The starting design was a nanobody modelled against the ribosomal processing cysteine protease Prp from Eubacteriales, with its three CDR loops and part of its framework lying across helix, strand and loop residues of the target. All structures and binding outcomes here are computed predictions, not measurements.

Target sequence: MIKAVFAVKGEKFIGFTVKGHSGYAESGNDIICAGVSSALMLTVNTITDFFSVAADMDIRPDNEGYAKFRLKAPYVDDACTMIKSFYTHLTILEEEYGHIDVRTEQC

Starting nanobody: QWQLVESGGGLVQAGGSLRLSCTASGFTVSNYWMGWYRQTAGNEREWVAFILLGGSTDYADSVKGRFTISRDNAKNTVYLQMNSLKPEDTAVYYCATWMGTNIFEISWGQGTPVTVSS

Predicted structure:
Amino acid sequence: MIKAVFAVKGEKFIGFTVKGHSGYAESGNDIICAGVSSALMLTVNTITDFFSVAADMDIRPDNEGYAKFRLKAPYVDDACTMIKSFYTHLTILEEEYGHIDVRTEQC
Amino acid sequence: QWQLVESGGGLVQAGGSLRLSCTASGFTVSNYWMGWYRQTAGNEREWVAFILLGGSTDYADSVKGRFTISRDNAKNTVYLQMNSLKPEDTAVYYCATWMGTNIFEISWGQGTPVTVSS
């Protein structure tokens, strides 16, 4: 099970935490893990490299995988929209394939 | 096939500096997220710093302002400049990469030990 929790402040998506494994297939053949990871990397690279928006990032080397990303204030609208797009993308994967639990938390 | 080789570790006194190097073979470092982790005996590896594809960097709070990650694409090498070293920085330092499409799989170097004496 991949668990994705999106941090929301008011209506703005300001960050996320993604952890775990899908359990869909063997390591190396898990298209769900690969899909989540690819979309996560696209989101982070777009925000930091193309929008030049500052953020904090924490990636931990554990058995289940862990990535945390949080925008620094002020919360630039383009970056928040990109995170919301990532959220929407994961809800679609959750509906189509399962093995993903996507939720939001107000902060 | 793909390899990461760390070097530059050693013994240094508190307040001193070291520069760690991580030379890659089999892939181009600027095409991947690259990072440094460190580990003390009996503990999990702790994230220290990373550098993203476009060159953006971030640091653990415990090293901010003292450590700098950089890369030299001509040498296919990532560096960790460690300044104002403290005894709590004593650890084995590991270079790491995420192979572009899977943040849940990390490729590690063999590690380079750093000892900071008081």
């Amino acid at each position: 099970m991949i668990k994705a929790v999106f941090a929301v402040k008011g209506e703005k998506f300001i960050g996320f935490t993604v952890k775990g494994h899908s359990g869909y297939a063997e390591s190396g053949n898990d298209i769900i893990c690969a899909g989540v990871s690819s979309a996560l990397m696209l989101t982070v690279n777009t925000i930091t490299d193309f929008f030049s928006v500052a953020a904090d990032m924490d990636i931990r080397p554990d058995n289940e995988g862990y990535a945390k990303f949080r925008l620094k204030a002020p919360y630039v609208d383009d970056a928040c929209t990109m995170i919301k797009s990532f959220y929407t993308h994961l809800t679609i994967l959750e509906e189509e394939y399962g093995h993903i639990d996507v939720r939001t938390e107000q902060c | 096939q793909w390899q990461l080789v760390e070097s530059g570790g050693g013994l240094v006194q508190a307040g001193g500096s070291l520069r760690l190097s991580c030379t890659a073979s089999g892939f181009t470092v600027s095409n991947y997220w690259m990072g440094w982790y460190r580990q003390t005996a009996g503990n999990e590896r702790e994230w220290v710093a990373f550098i993203l594809l476009g060159g953006s960097t971030d640091y653990a709070d415990s090293v901010k302002g003292r450590f700098t990650i950089s890369r030299d694409n001509a040498k296919n090498t990532v560096y960790l400049q460690m300044n104002s070293l403290k005894p709590e920085d004593t650890a084995v330092y590991y270079c790491a990469t995420w192979m572009g499409t899977n943040i849940f799989e990390i490729s590690w170097g063999q590690g380079t030990p750093v000892t900071v004496s008081s």

Numbering runs sequentially along each chain and follows no antibody scheme. In CDR1, W33 lay against the target's helical L40, M41, V44 and N45 and its strand residues M57 and I59. CDR2 met target T48, D49 and M57, while CDR3 reached target S37, I59, P61 and G65. From the framework, Y37 hydrogen-bonded to the backbone of target I59, and W108 rested on target P61.

The first step, I to A at position 106 in CDR3, was predicted to stabilize the complex. Alanine kept isoleucine's contact with target P61, while binder W98 gained a contact with that proline and binder W108 reached target D62. The smaller side chain may have let its neighbours settle closer to this target loop. A106 was carried forward.

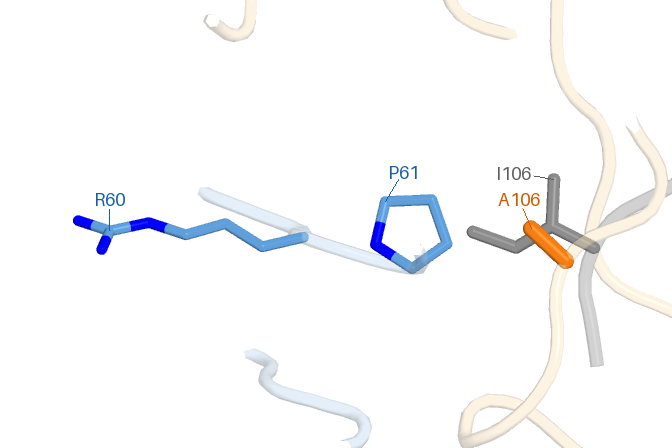
I to A at position 106, with the old side chain in gray, the new one in orange and target R60 and P61 in blue. Only one of the repeated predictions is pictured each time, with dashes for its possible hydrogen bonds; the text goes by what most predictions agree on, which may be fewer bonds.

Next came F to R at position 104 in CDR3, and predicted binding was greatly reduced. In the best design so far, the phenylalanine nestled among target V18, K19, G20, C33, V36 and G65. With arginine, the nanobody could not be placed reliably, perhaps because a positive charge is costly to bury in such a largely nonpolar patch.

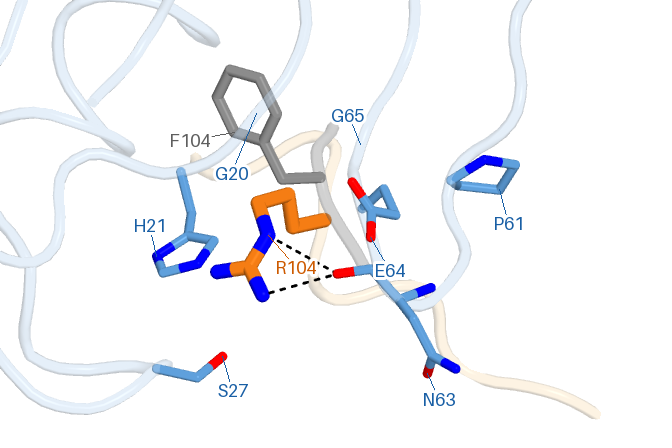
F to R at position 104, shown with target residues including G20, H21, E64 and G65.

Changing W to P at position 33 in CDR1 was computed to be highly unfavorable. The tryptophan had spanned target L40, M41, V44, M57 and I59 and hydrogen-bonded to target N45. The variant had no dependable binding arrangement. Proline lacks both the broad ring and its hydrogen-bond donor, and it may also have distorted the backbone.

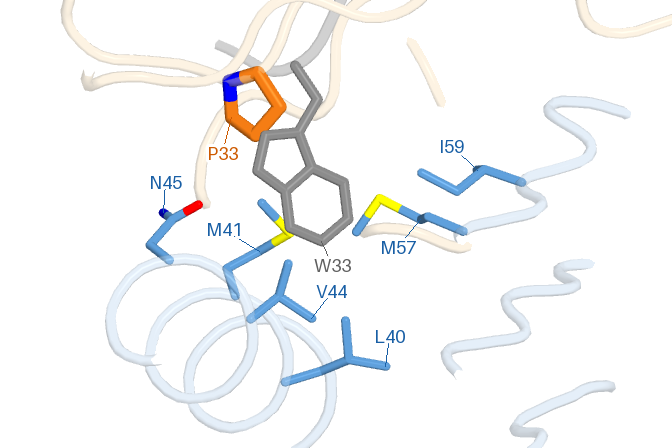
W to P at position 33, with target L40, M41, V44, N45, M57 and I59.

The mutation F to T at position 104 was predicted to destabilize the complex, though less severely than arginine. Its placement on the target was uncertain. Threonine is uncharged but short and polar, and it probably could not cover the surface that phenylalanine had occupied around target V18, G20 and V36.

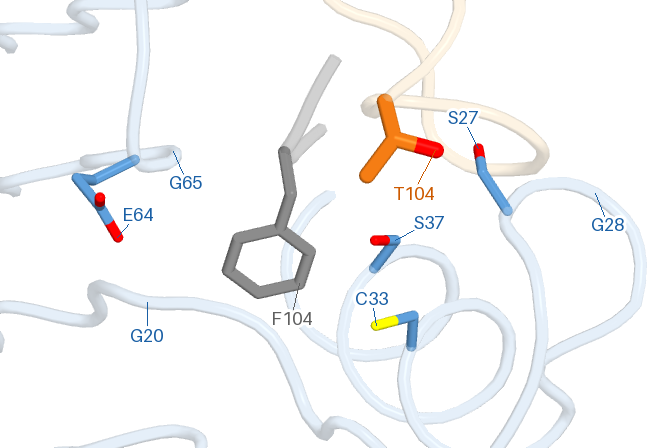
F to T at position 104, laid onto the earlier design's pose near target G20, C33, S37 and G65.

With F to I at position 50 in CDR2, predicted binding was essentially unchanged. Isoleucine touched target M57 just as phenylalanine had, although binder S56 lost its hydrogen bond to target D49. A nonpolar side chain without a ring seemed enough beside this methionine. The mutation offered no clear gain and was not kept.

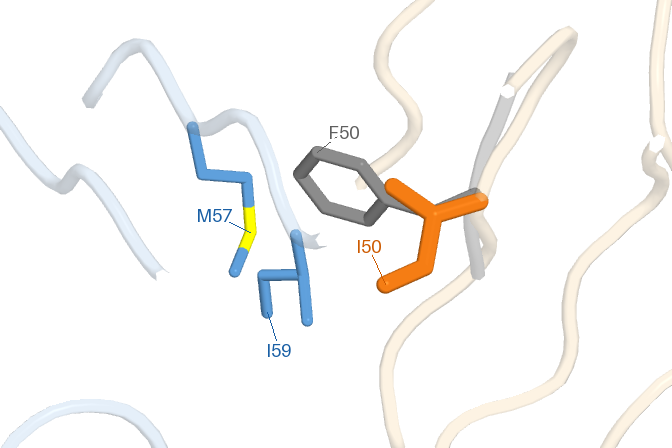
F to I at position 50, beside target M57 and I59.

Swapping A to Y at position 96, at the base of CDR3, reduced predicted binding. The alanine had made no consistent contact with the target, and the variant gave no trustworthy complex, so contacts do not explain the result. One possibility is that the bulky ring crowded nearby residues and shifted the loop.

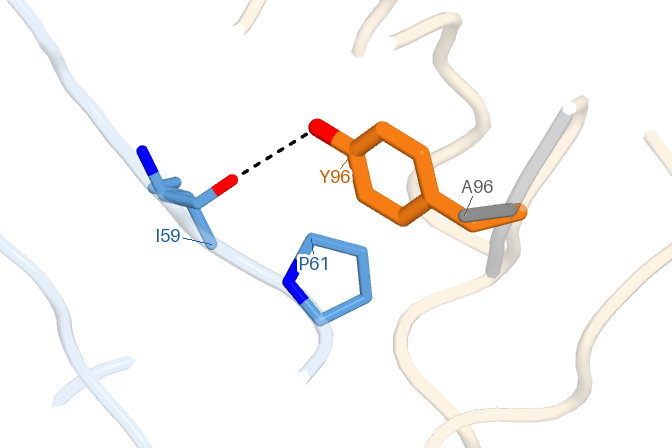
A to Y at position 96, with target I59 and P61.

Back in CDR1, W to Y at position 33 was predicted to destabilize the complex strongly. Tyrosine is aromatic and can donate a hydrogen bond, yet no convincing bound structure emerged. Its smaller ring and differently placed donor may have been unable to bridge target M41 and I59 while also reaching target N45, as tryptophan had.

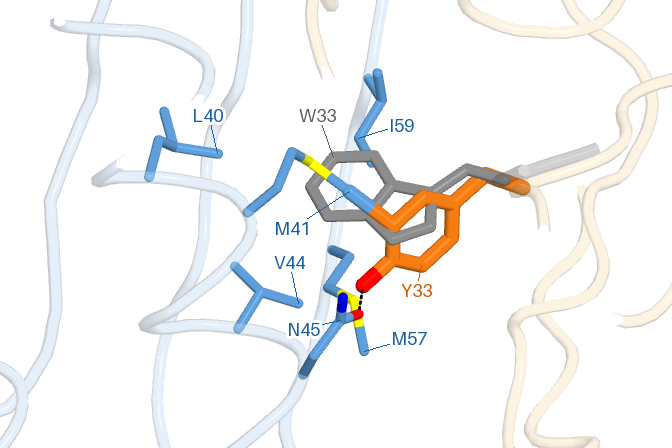
W to Y at position 33, among target L40, M41, V44, N45, M57 and I59.

Predicted binding was sharply reduced by F to K at position 104. The ring's contacts with the target strand from V18 to G20 gave way to an unresolved interface. Lysine, like arginine, is flexible and positively charged, and both fared worse than threonine. That suggests a penalty for charge on top of the lost packing.

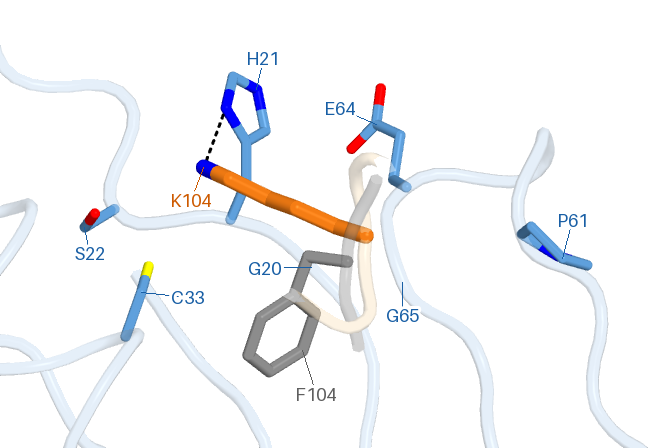
F to K at position 104, with target residues including G20, H21, C33 and G65.

The next step, W to L at position 33, was computed to be very unfavorable. Leucine preserved the greasy character that suits target L40, M41 and V44, but the nanobody found no well-defined position. Hydrophobicity alone was apparently insufficient, since leucine covers less area than tryptophan and its side chain cannot hydrogen-bond to target N45.

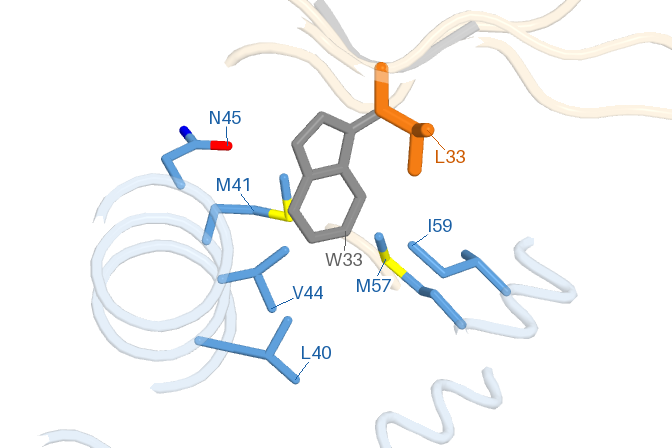
W to L at position 33, alongside target L40, M41, V44, N45, M57 and I59.

In CDR3, N to W at position 102 left predicted binding about the same. Asparagine had only grazed target C33 and S37, whereas tryptophan lay against target S27, D30 and C33. Elsewhere, binder S56 lost its hydrogen bond to target D49, and binder F104 and W108 lost contact with target C33 and D62, respectively. The gains and losses may have cancelled, and N102 stayed.

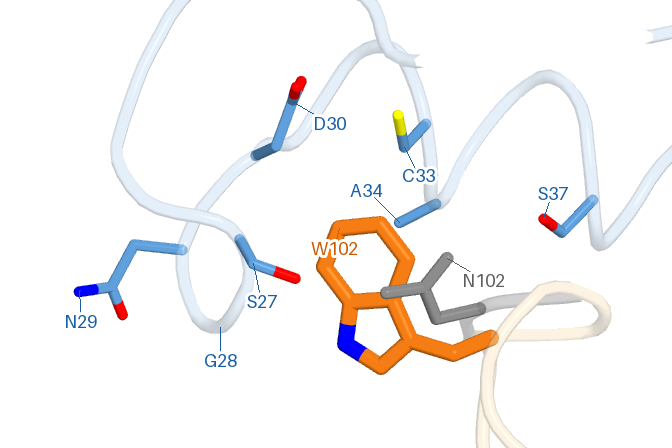
N to W at position 102, with target residues including S27, D30, C33 and S37.

Mutating W to D at position 98, also in CDR3, was predicted to destabilize the complex severely. The tryptophan had covered target I59 and P61, and with aspartate the binding geometry was undetermined. Those nonpolar side chains offer a carboxylate nothing to replace the water it sheds on burial, which could explain the loss.

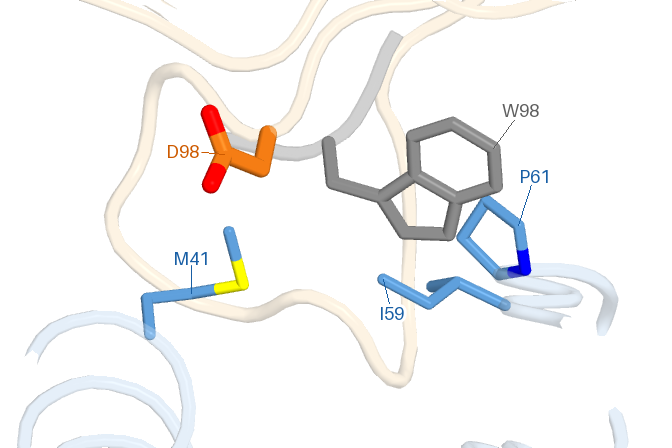
W to D at position 98, with target M41, I59 and P61.

Further along the loop, I to D at position 103 was computed to be unfavorable. Isoleucine had leaned on the target's helical S37, L40 and M41, with its backbone hydrogen-bonded to that serine. The variant could not be positioned with confidence. Aspartate could in principle keep the backbone bond, so a charge beside leucine and methionine seems the likelier problem.

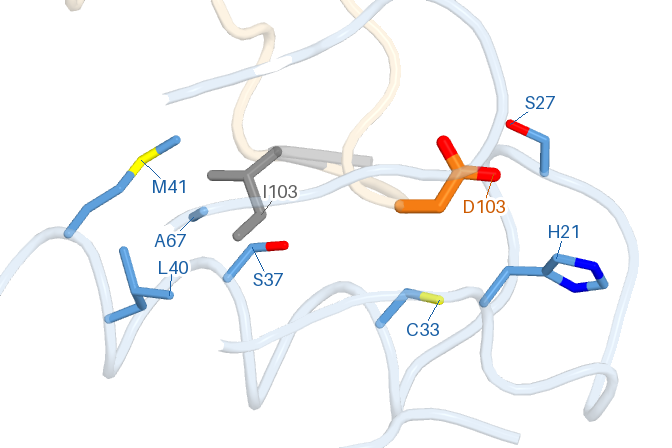
I to D at position 103, laid onto the earlier design's pose near target S37, L40, M41 and A67.

With W to G at position 33, predicted binding was greatly reduced. Glycine left no side chain to fill the space between the target's helix and strand or to reach its N45, and no reliable complex was obtained. Together with proline, tyrosine and leucine, it pointed to a site that depends on tryptophan's combination of size, shape and hydrogen bonding.

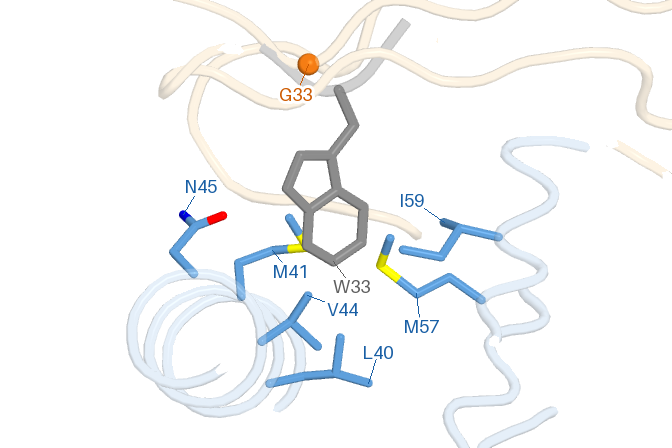
W to G at position 33, shown with target L40, M41, V44, N45, M57 and I59.

The mutation A to V at position 106 was predicted to destabilize the complex. Alanine had sat against target P61, while the valine variant's contacts remained uncertain. Valine and the original isoleucine both branch close to the backbone, and both fared worse than alanine, suggesting little room beside the proline. The best design so far still carried A106 as its only change.

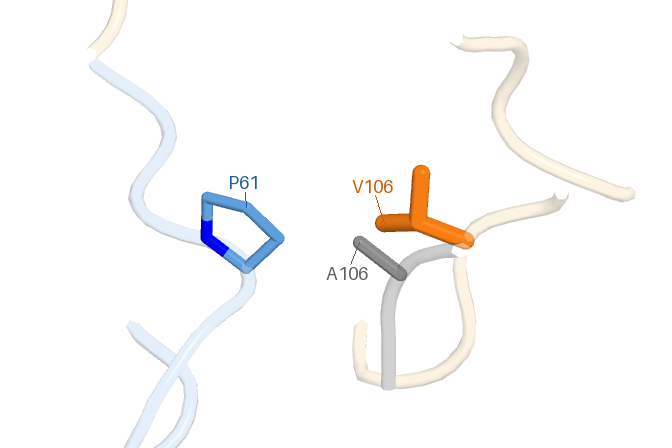
A to V at position 106, next to target P61.

In CDR2, D to F at position 58 was computed to be favorable. Aspartate had hydrogen-bonded to the backbone of target M57 but sat near the like charge of target D56. Phenylalanine instead packed against target T48 and M57. Binder I103 traded target L40 for I59, binder F104 lost target C33, and binder W108 lost target D62. Relief of repulsion and new nonpolar contact probably outweighed the losses. F58 joined A106 in the best design so far.

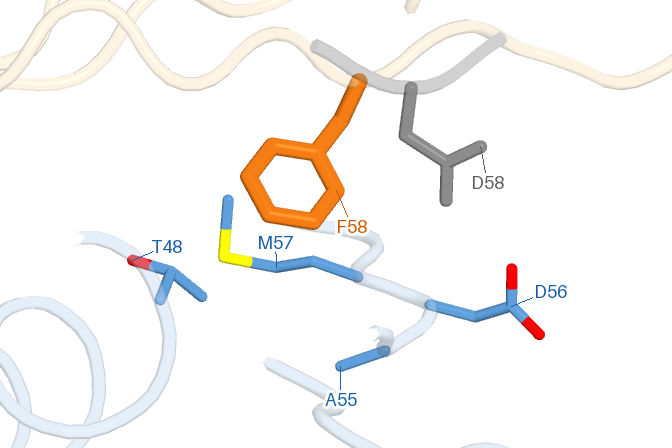
D to F at position 58, with target T48, A55, D56 and M57.

Changing G to Y at position 100 in CDR3 improved predicted binding. Glycine had had no lasting contact with the target. Tyrosine rested on target M41, and its backbone hydrogen-bonded to the backbone of target S38. Binder L52 gained contact with target T48 as binder F58 lost it, binder F104 picked up target I2 and C33, and binder W33 gave up packing against target L40 and N45. Replacing a flexible glycine may have steadied the loop while adding contact with the helix. Y100 was kept.

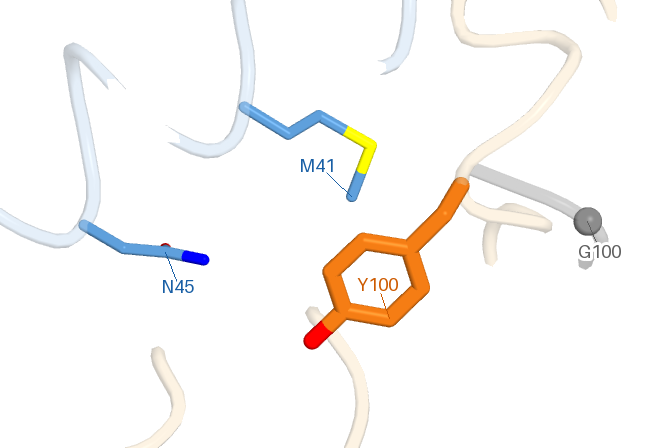
G to Y at position 100, with the old binder laid onto the new pose beside target M41 and N45.

The best design overall combined I to A at position 106, D to F at position 58 and G to Y at position 100. Its predicted binding was greatly improved over the start, and its interface was modelled with confidence.

Final nanobody: QWQLVESGGGLVQAGGSLRLSCTASGFTVSNYWMGWYRQTAGNEREWVAFILLGGSTFYADSVKGRFTISRDNAKNTVYLQMNSLKPEDTAVYYCATWMYTNIFEASWGQGTPVTVSS

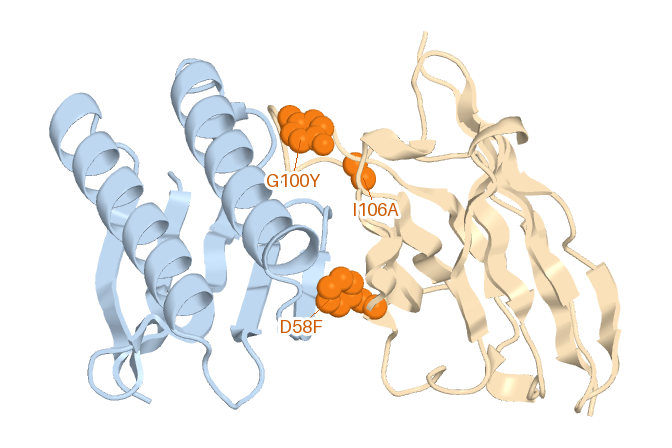
The whole final complex, with the target in pale blue, the binder in pale orange and the side chains that differ from the start as orange spheres.

For this target, the predictions favor an interface carried by large aromatic side chains. Binder W33 bridges the target's helix and strand and hydrogen-bonds to its N45, binder W98 covers target I59, and binder F104 occupies the patch around target V18 to G20. Nonpolar support comes from binder I103 against the helix and from binder F58 and either F or I at position 50 against target M57. Tyrosine suits binder position 100, near target M41, while a small alanine suits position 106, beside target P61. Hydrogen bonds to target S37, S38, D49 and the I59 backbone accompany this packing.

The predictions argue against replacing the binder's W33, even with tyrosine, and against negative charge at its positions 58, 98 and 103. They also disfavor positively charged or small polar residues at 104, branched side chains at 106 and a bulky ring at 96. Added size was predicted to help at positions 58 and 100, where the new ring met a target methionine, but it brought no clear benefit at 102.